# Substitutions in a minibinder against a transposase

The target is a transposase, or possibly one domain of it: MAKETKVIHVHLIFKKTSRFFGSISAIYSEFTAEEIGITEETLRHKGLSDGVSFATKKAIIQQGVLIRSVRK

The starting minibinder: GPPPLTPEQLDTLLFDLDVFASMLGPKVELEKLGDGRTIFFVARERPVIELARKFGEIIADEYKSVRFVVIVQ

Structure prediction before any mutation:
Amino acid sequence: MAKETKVIHVHLIFKKTSRFFGSISAIYSEFTAEEIGITEETLRHKGLSDGVSFATKKAIIQQGVLIRSVRK
Amino acid sequence: GPPPLTPEQLDTLLFDLDVFASMLGPKVELEKLGDGRTIFFVARERPVIELARKFGEIIADEYKSVRFVVIVQ
């Protein structure tokens, strides 16, 4: 069976920058709240789930699923 | 009217559009008119429609010469 792992795509609008993170805390290790347009607390409150996307003034943020092959 | 996009601004806009469409996959269709100033998104699901409208507002606020229209189906 494939194992599903959470991935969060953060795209900075007008900056040609997309990054992929395994957790919300990882996002804020690389970007400030000002750079992405949302605080860590607010982002956690939004309640990201698989397939959910939303936009700030600075970024488009989406949670998806990383599908990995599983070998026996 | 508003000045046309510079080549650098156009390249950035096209990059942003590609990412937005990639995030939504088959849930959205991207289309533009022959004058290069209007960008259409076709969407069916309310969360996608709301996201496309917000994204379009951000683009149109920054690039005054570009119109962004969401077609609801």

All structures and outcomes here are computed predictions; no binding has been measured.

## Round 1: E62K

Applied to this binder, E62K is predicted to be detrimental to binding. Glu62, in the second helix, rests against target Phe14, and lysine keeps that contact. Elsewhere, binder Asp11 loses its packing against target Lys16, so the charge reversal may act indirectly. The starting design remains the parent, the best design so far, on which the next round builds.

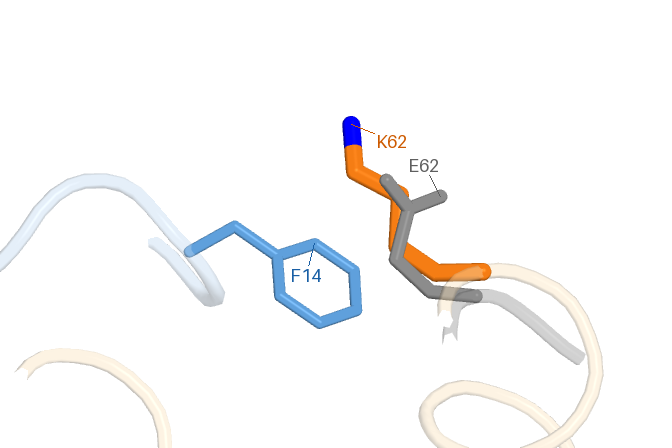
E62K beside target Phe14, with the old side chain in gray, the new one in orange and target residues in blue. These views use one predicted model apiece and draw its polar contacts as dashes; the description keeps to bonds found in a majority of the models.

## Round 2: L51F, K54R, E62D and Y63I

Predicted binding under these substitutions is severely impaired. In the parent, Leu51 lies along target Ser53, Phe54 and Ala55, Lys54 hydrogen-bonds to the backbone of target Ala55, and Glu62 and Tyr63 meet target Phe14. The variant cannot be placed reliably on the target, and no single substitution can be blamed.

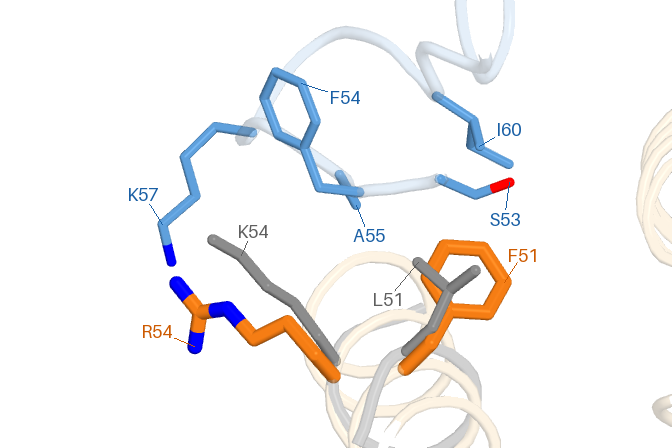
L51F and K54R near target Ser53, Phe54 and Ala55, with the variant laid onto the parent's pose.

## Round 3: Y63M

Given Y63M, the model expects diminished binding. Methionine still reaches target Phe14 from the loop after the second helix, but binder Ile58 loses its packing against that ring, as does Asp11 against target Lys16. Tyrosine's flat ring may organize this patch better than a flexible chain.

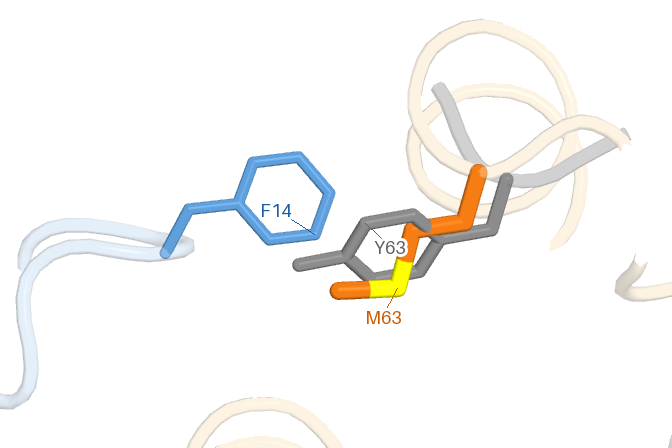
Y63M beside target Phe14.

## Round 4: M23R

M23R is predicted to weaken binding. Met23, in the first helix, lies against target His9, Ile60 and Gln62. Arginine keeps the backbone hydrogen bond to Gln62 and adds a hydrogen bond to His9, but gives up Ile60, which binder Leu24 now touches. Binder Leu51 also leaves target Ser53. The new polar bond apparently does not repay the disturbed packing.

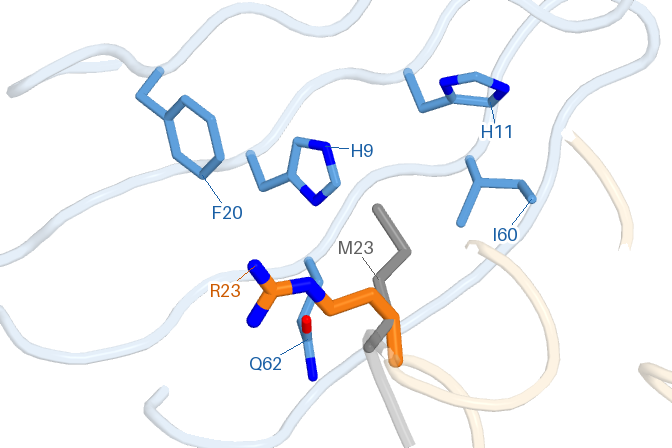
M23R among target His9, Ile60 and Gln62.

## Round 5: F15T, V19S, M23L and E62L

Modelled binding under this set is greatly impaired, with no dependable bound arrangement. The parent's Phe15 and Val19 both cover target His11, and smaller polar residues plausibly strip away that cover. Their effect cannot be separated from the changes to binder Met23 and Glu62.

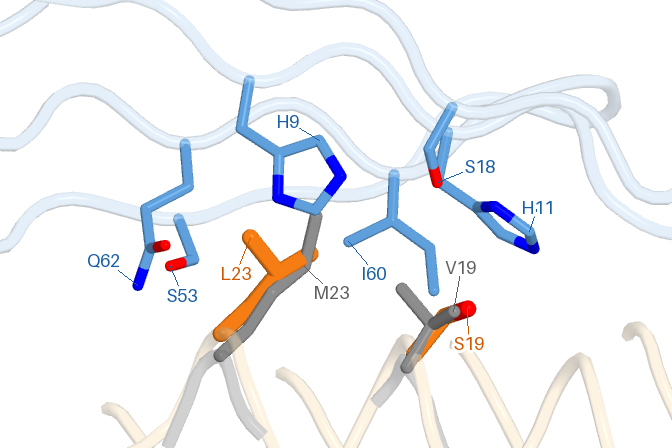
M23L and V19S near target His9, His11 and Ile60, with the variant laid onto the parent's pose.

## Round 6: V19M

Given V19M, the model expects essentially unaltered binding. Val19, in the first helix, touches only target His11, while the longer methionine also reaches His9 and Ser18. Binder Met23 gains contact with His11 too. The extra contacts bring no clear advantage, and the parent keeps valine.

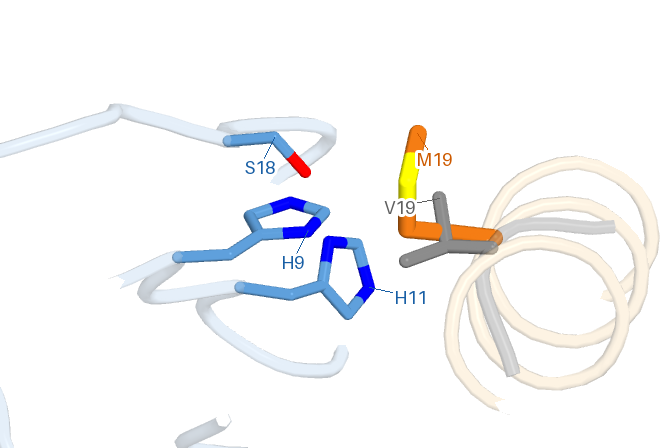
V19M beside target His9, His11 and Ser18.

## Round 7: L24Q

Applied to the parent, L24Q is predicted to benefit binding. Leu24, in the first helix, only grazes Ser53 on a target strand, whereas glutamine hydrogen-bonds to it. An amide likely suits this small polar residue better than a hydrocarbon does, and little packing is sacrificed. This variant becomes the parent.

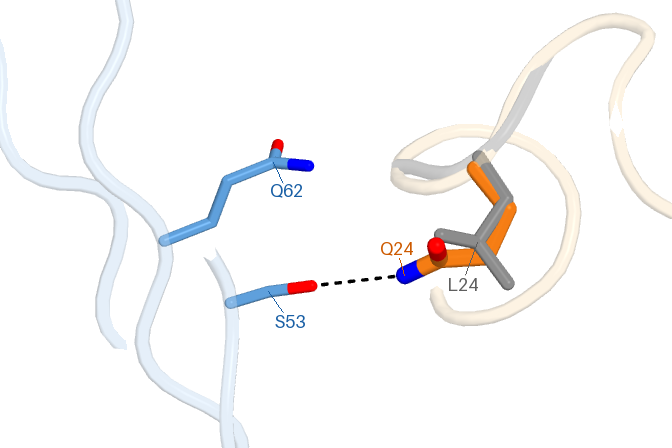
L24Q beside target Ser53 and Gln62.

## Round 8: D16M

Predicted binding under D16M is severely impaired. From the first helix, Asp16 hydrogen-bonds to target His11 and the backbone of Phe14 while resting against Ile13. Methionine cannot replace a carboxylate as a hydrogen-bond acceptor, which probably explains why the model finds no convincing placement for the variant.

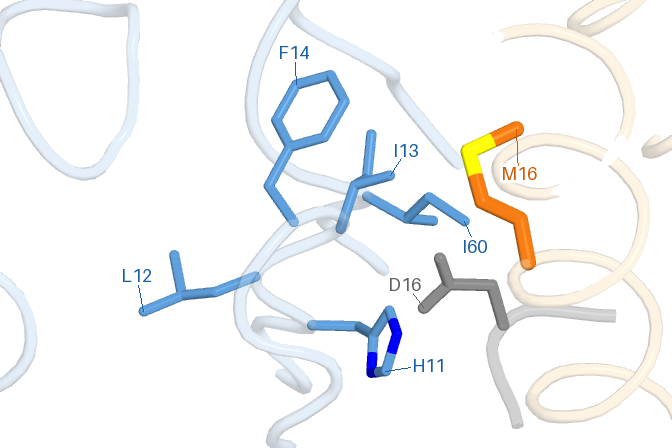
D16M among target His11, Ile13 and Phe14.

## Round 9: L14R

Given L14R, the model expects improved binding. Neither leucine nor arginine at this first-helix position holds a lasting contact with the target, so contacts do not explain the gain. A charged residue may simply suit this part of the binder better. L14R joins L24Q in the parent.

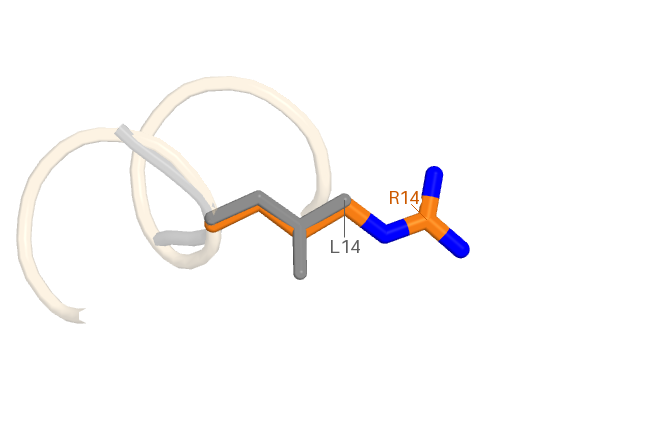
L14R, with no target residue close enough to be drawn.

## Round 10: D11E, V19S, F55A and E62H

Together, these substitutions are predicted to be highly detrimental to binding, leaving the complex uncertain. Alanine removes the ring that binder Phe55 sets against target Ile13 and Ile60. That is a plausible cost, but the residues facing target Lys16, His11 and Phe14 change at the same time.

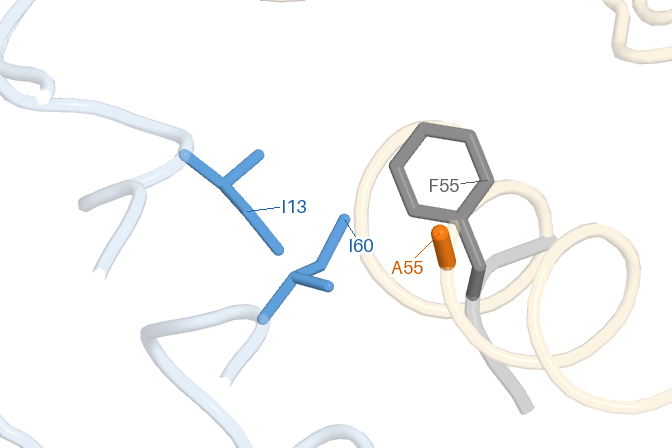
F55A beside target Ile13 and Ile60.

## Round 11: T12E, F15D, K54Y and E62F

Computed binding under this combination falls sharply, and no reliable complex emerges. Acids replace binder Thr12 and Phe15, which between them contact target His11, Phe14 and Lys16. Tyrosine removes the amine of binder Lys54, the hydrogen-bond partner of target Ala55, and E62F adds bulk near target Phe14. Any of these could contribute.

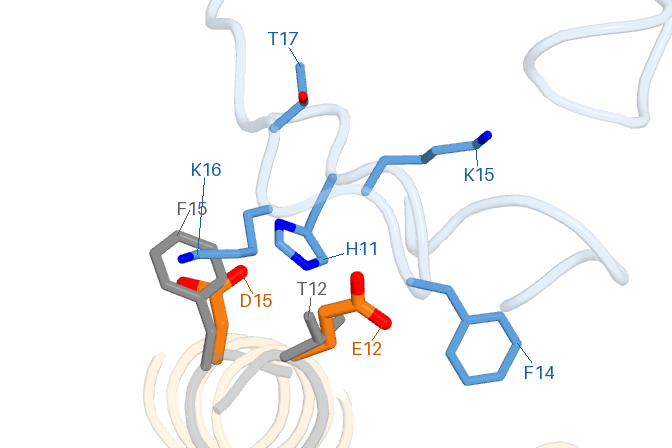
F15D and T12E near target His11, Phe14 and Lys16.

## Round 12: F15Y, L51Q, I58W and Y63V

Given these substitutions, the model expects greatly diminished binding and cannot settle on a placement. All alter interface residues. Tryptophan may crowd the space that binder Ile58 fills among target Ile13, Phe14 and Lys57, while Y63V removes a ring beside Phe14, but neither effect is isolated.

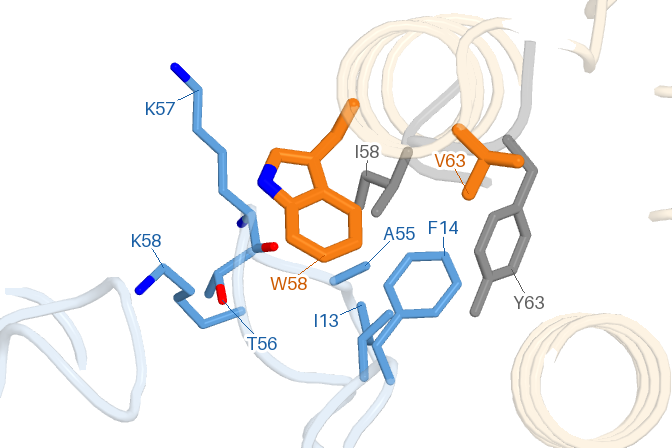
I58W and Y63V near target Ile13, Phe14 and Lys57.

## Round 13: L33D

Applied alone, L33D is predicted to harm binding. This binder loop position has no persistent target contact before or after. However, binder Leu51 loses target Ser53 and binder Ile59 loses target Phe14, suggesting an indirect shift in how the second helix sits.

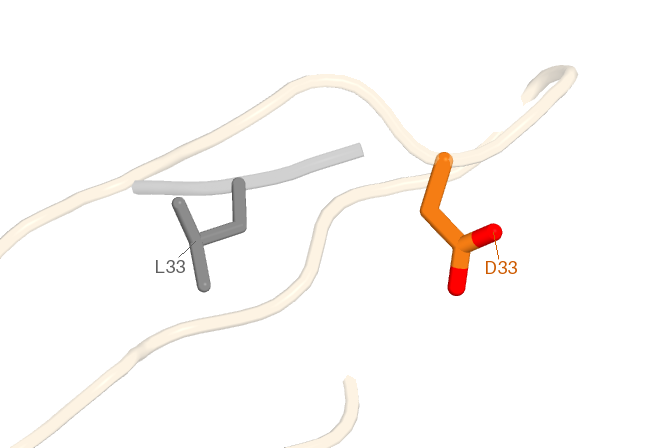
L33D, with the parent laid onto the new pose and no target residue close enough to be drawn.

## Round 14: D16G, V19S, K54Q and F55M

Predicted binding under this set is strongly impaired, with no trustworthy bound structure. Glycine removes the Asp16 carboxylate that engages target His11 and Phe14, and it also tends to destabilize helices. Round 8 makes this a likely cause, although the other substitutions also alter interface residues.

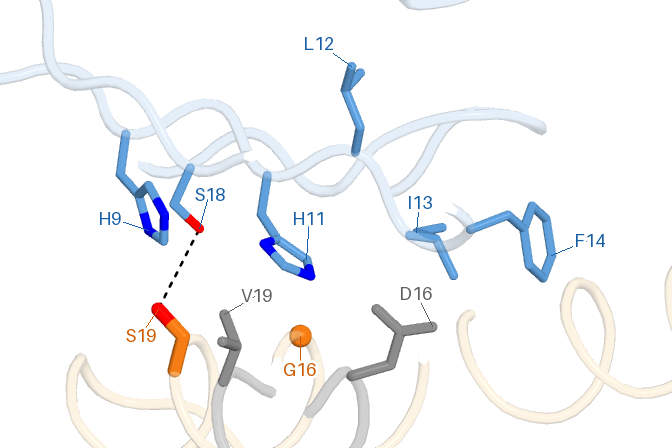
D16G and V19S near target His11, Ile13 and Phe14.

## Round 15: V42T

Given V42T, the model expects about the same binding. Threonine resembles valine in size and branching, and neither engages the target consistently from the binder's second strand, which may explain the tolerance. The substitution is not carried forward.

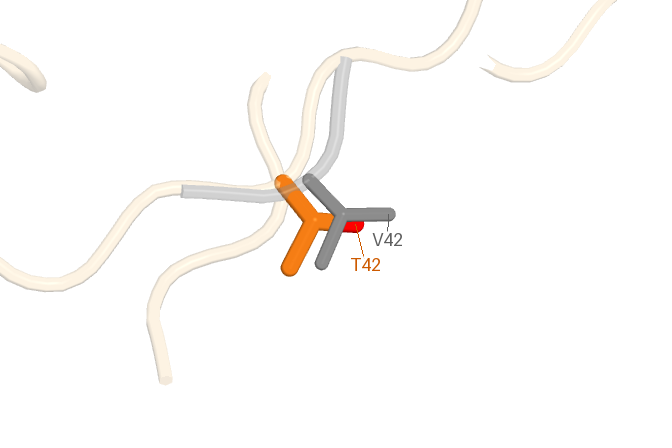
V42T, with no target residue near enough to appear.

## Round 16: K32R, L33D, E62K and F68V

Applied together, these substitutions are predicted to benefit binding. Of these binder positions, only 62 stays in touch with the target, meeting Phe14 before and after; 32 and 68 lie in strands and 33 in a loop. Binder Ile59 loses target Phe14, so contacts do not account for the gain.

L33D and E62K each fare worse alone in earlier parents, so either their effects depend on context or the other substitutions outweigh them. The whole set enters the parent.

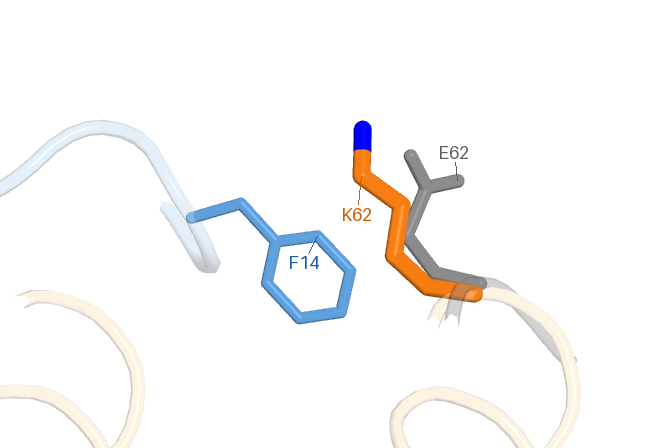
E62K beside target Phe14.

## Round 17: Q24L, E45K, K62E and V69E

Modelled binding under these substitutions is impaired. Restoring Leu24 trades the hydrogen bond to target Ser53 for glancing contact with Ser53 and Gln62, a likely cost given round 7. Binder Glu62 still meets target Phe14, and positions 45 and 69 make no regular target contact, though all could contribute.

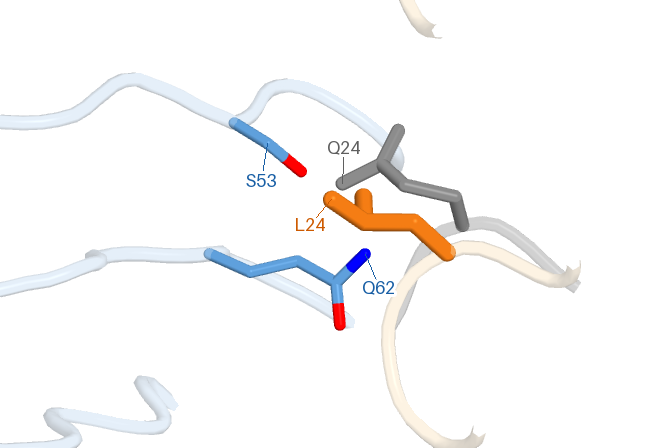
Q24L beside target Ser53 and Gln62.

## Round 18: T12I, G36T, P47N and E57D

Given this set, the model expects much weaker binding. Binder Ile12 keeps threonine's contacts with target Phe14 and Lys16, and the other sites have no stable target contact. Target Ser53, however, now hydrogen-bonds to the backbone of binder Met23 instead of to Gln24. This suggests a shifted first helix, though the responsible substitution is unclear.

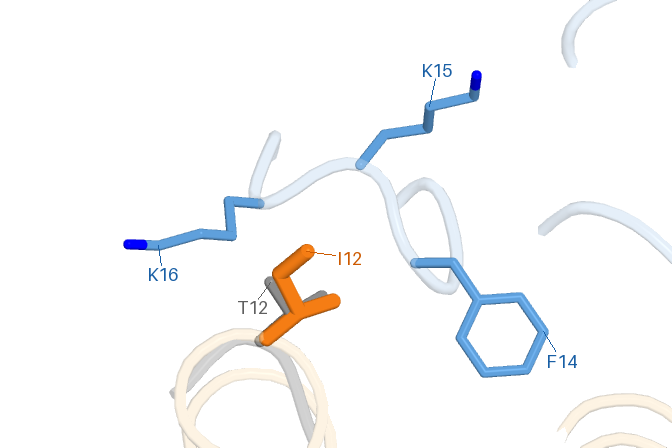
T12I beside target Phe14, Lys15 and Lys16.

## The final design and what the target wants

The best design overall comes from round 16: GPPPLTPEQLDTLRFDLDVFASMQGPKVELERDGDGRTIFFVARERPVIELARKFGEIIADKYKSVRVVVIVQ

It carries L14R, L24Q, K32R, L33D, E62K and F68V. Its interface is modelled with confidence, and it is predicted to bind far better than the starting design.

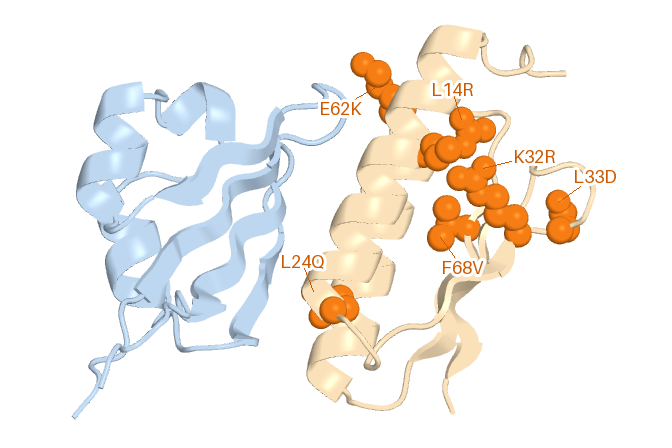
The final complex, with the target in pale blue, the binder in pale orange and side chains that differ from the start as orange spheres.

On the binder's first helix, the predictions favor two polar anchors: Asp16 for target His11 and the Phe14 backbone, and Gln24 for target Ser53. Nonpolar Phe15, Val19, Phe20 and Met23 cover the target strands at His9, His11 and Ile60, while binder Asp11 forms a salt bridge with target Lys16.

On the second helix, the favored design keeps hydrophobic Leu51, Phe55 and Ile58 against target Ile13, Phe14, Ala55 and Ile60, with binder Lys54 bonded to the Ala55 backbone. Support for these positions comes only from contacts and combined substitutions. Just beyond, tyrosine is preferred to methionine at binder position 63, facing target Phe14.

The predictions argue against removing either polar anchor, putting arginine at position 23, or replacing several interface residues at once. Extra contacts alone need not help, and positions outside the interface can move predicted binding either way.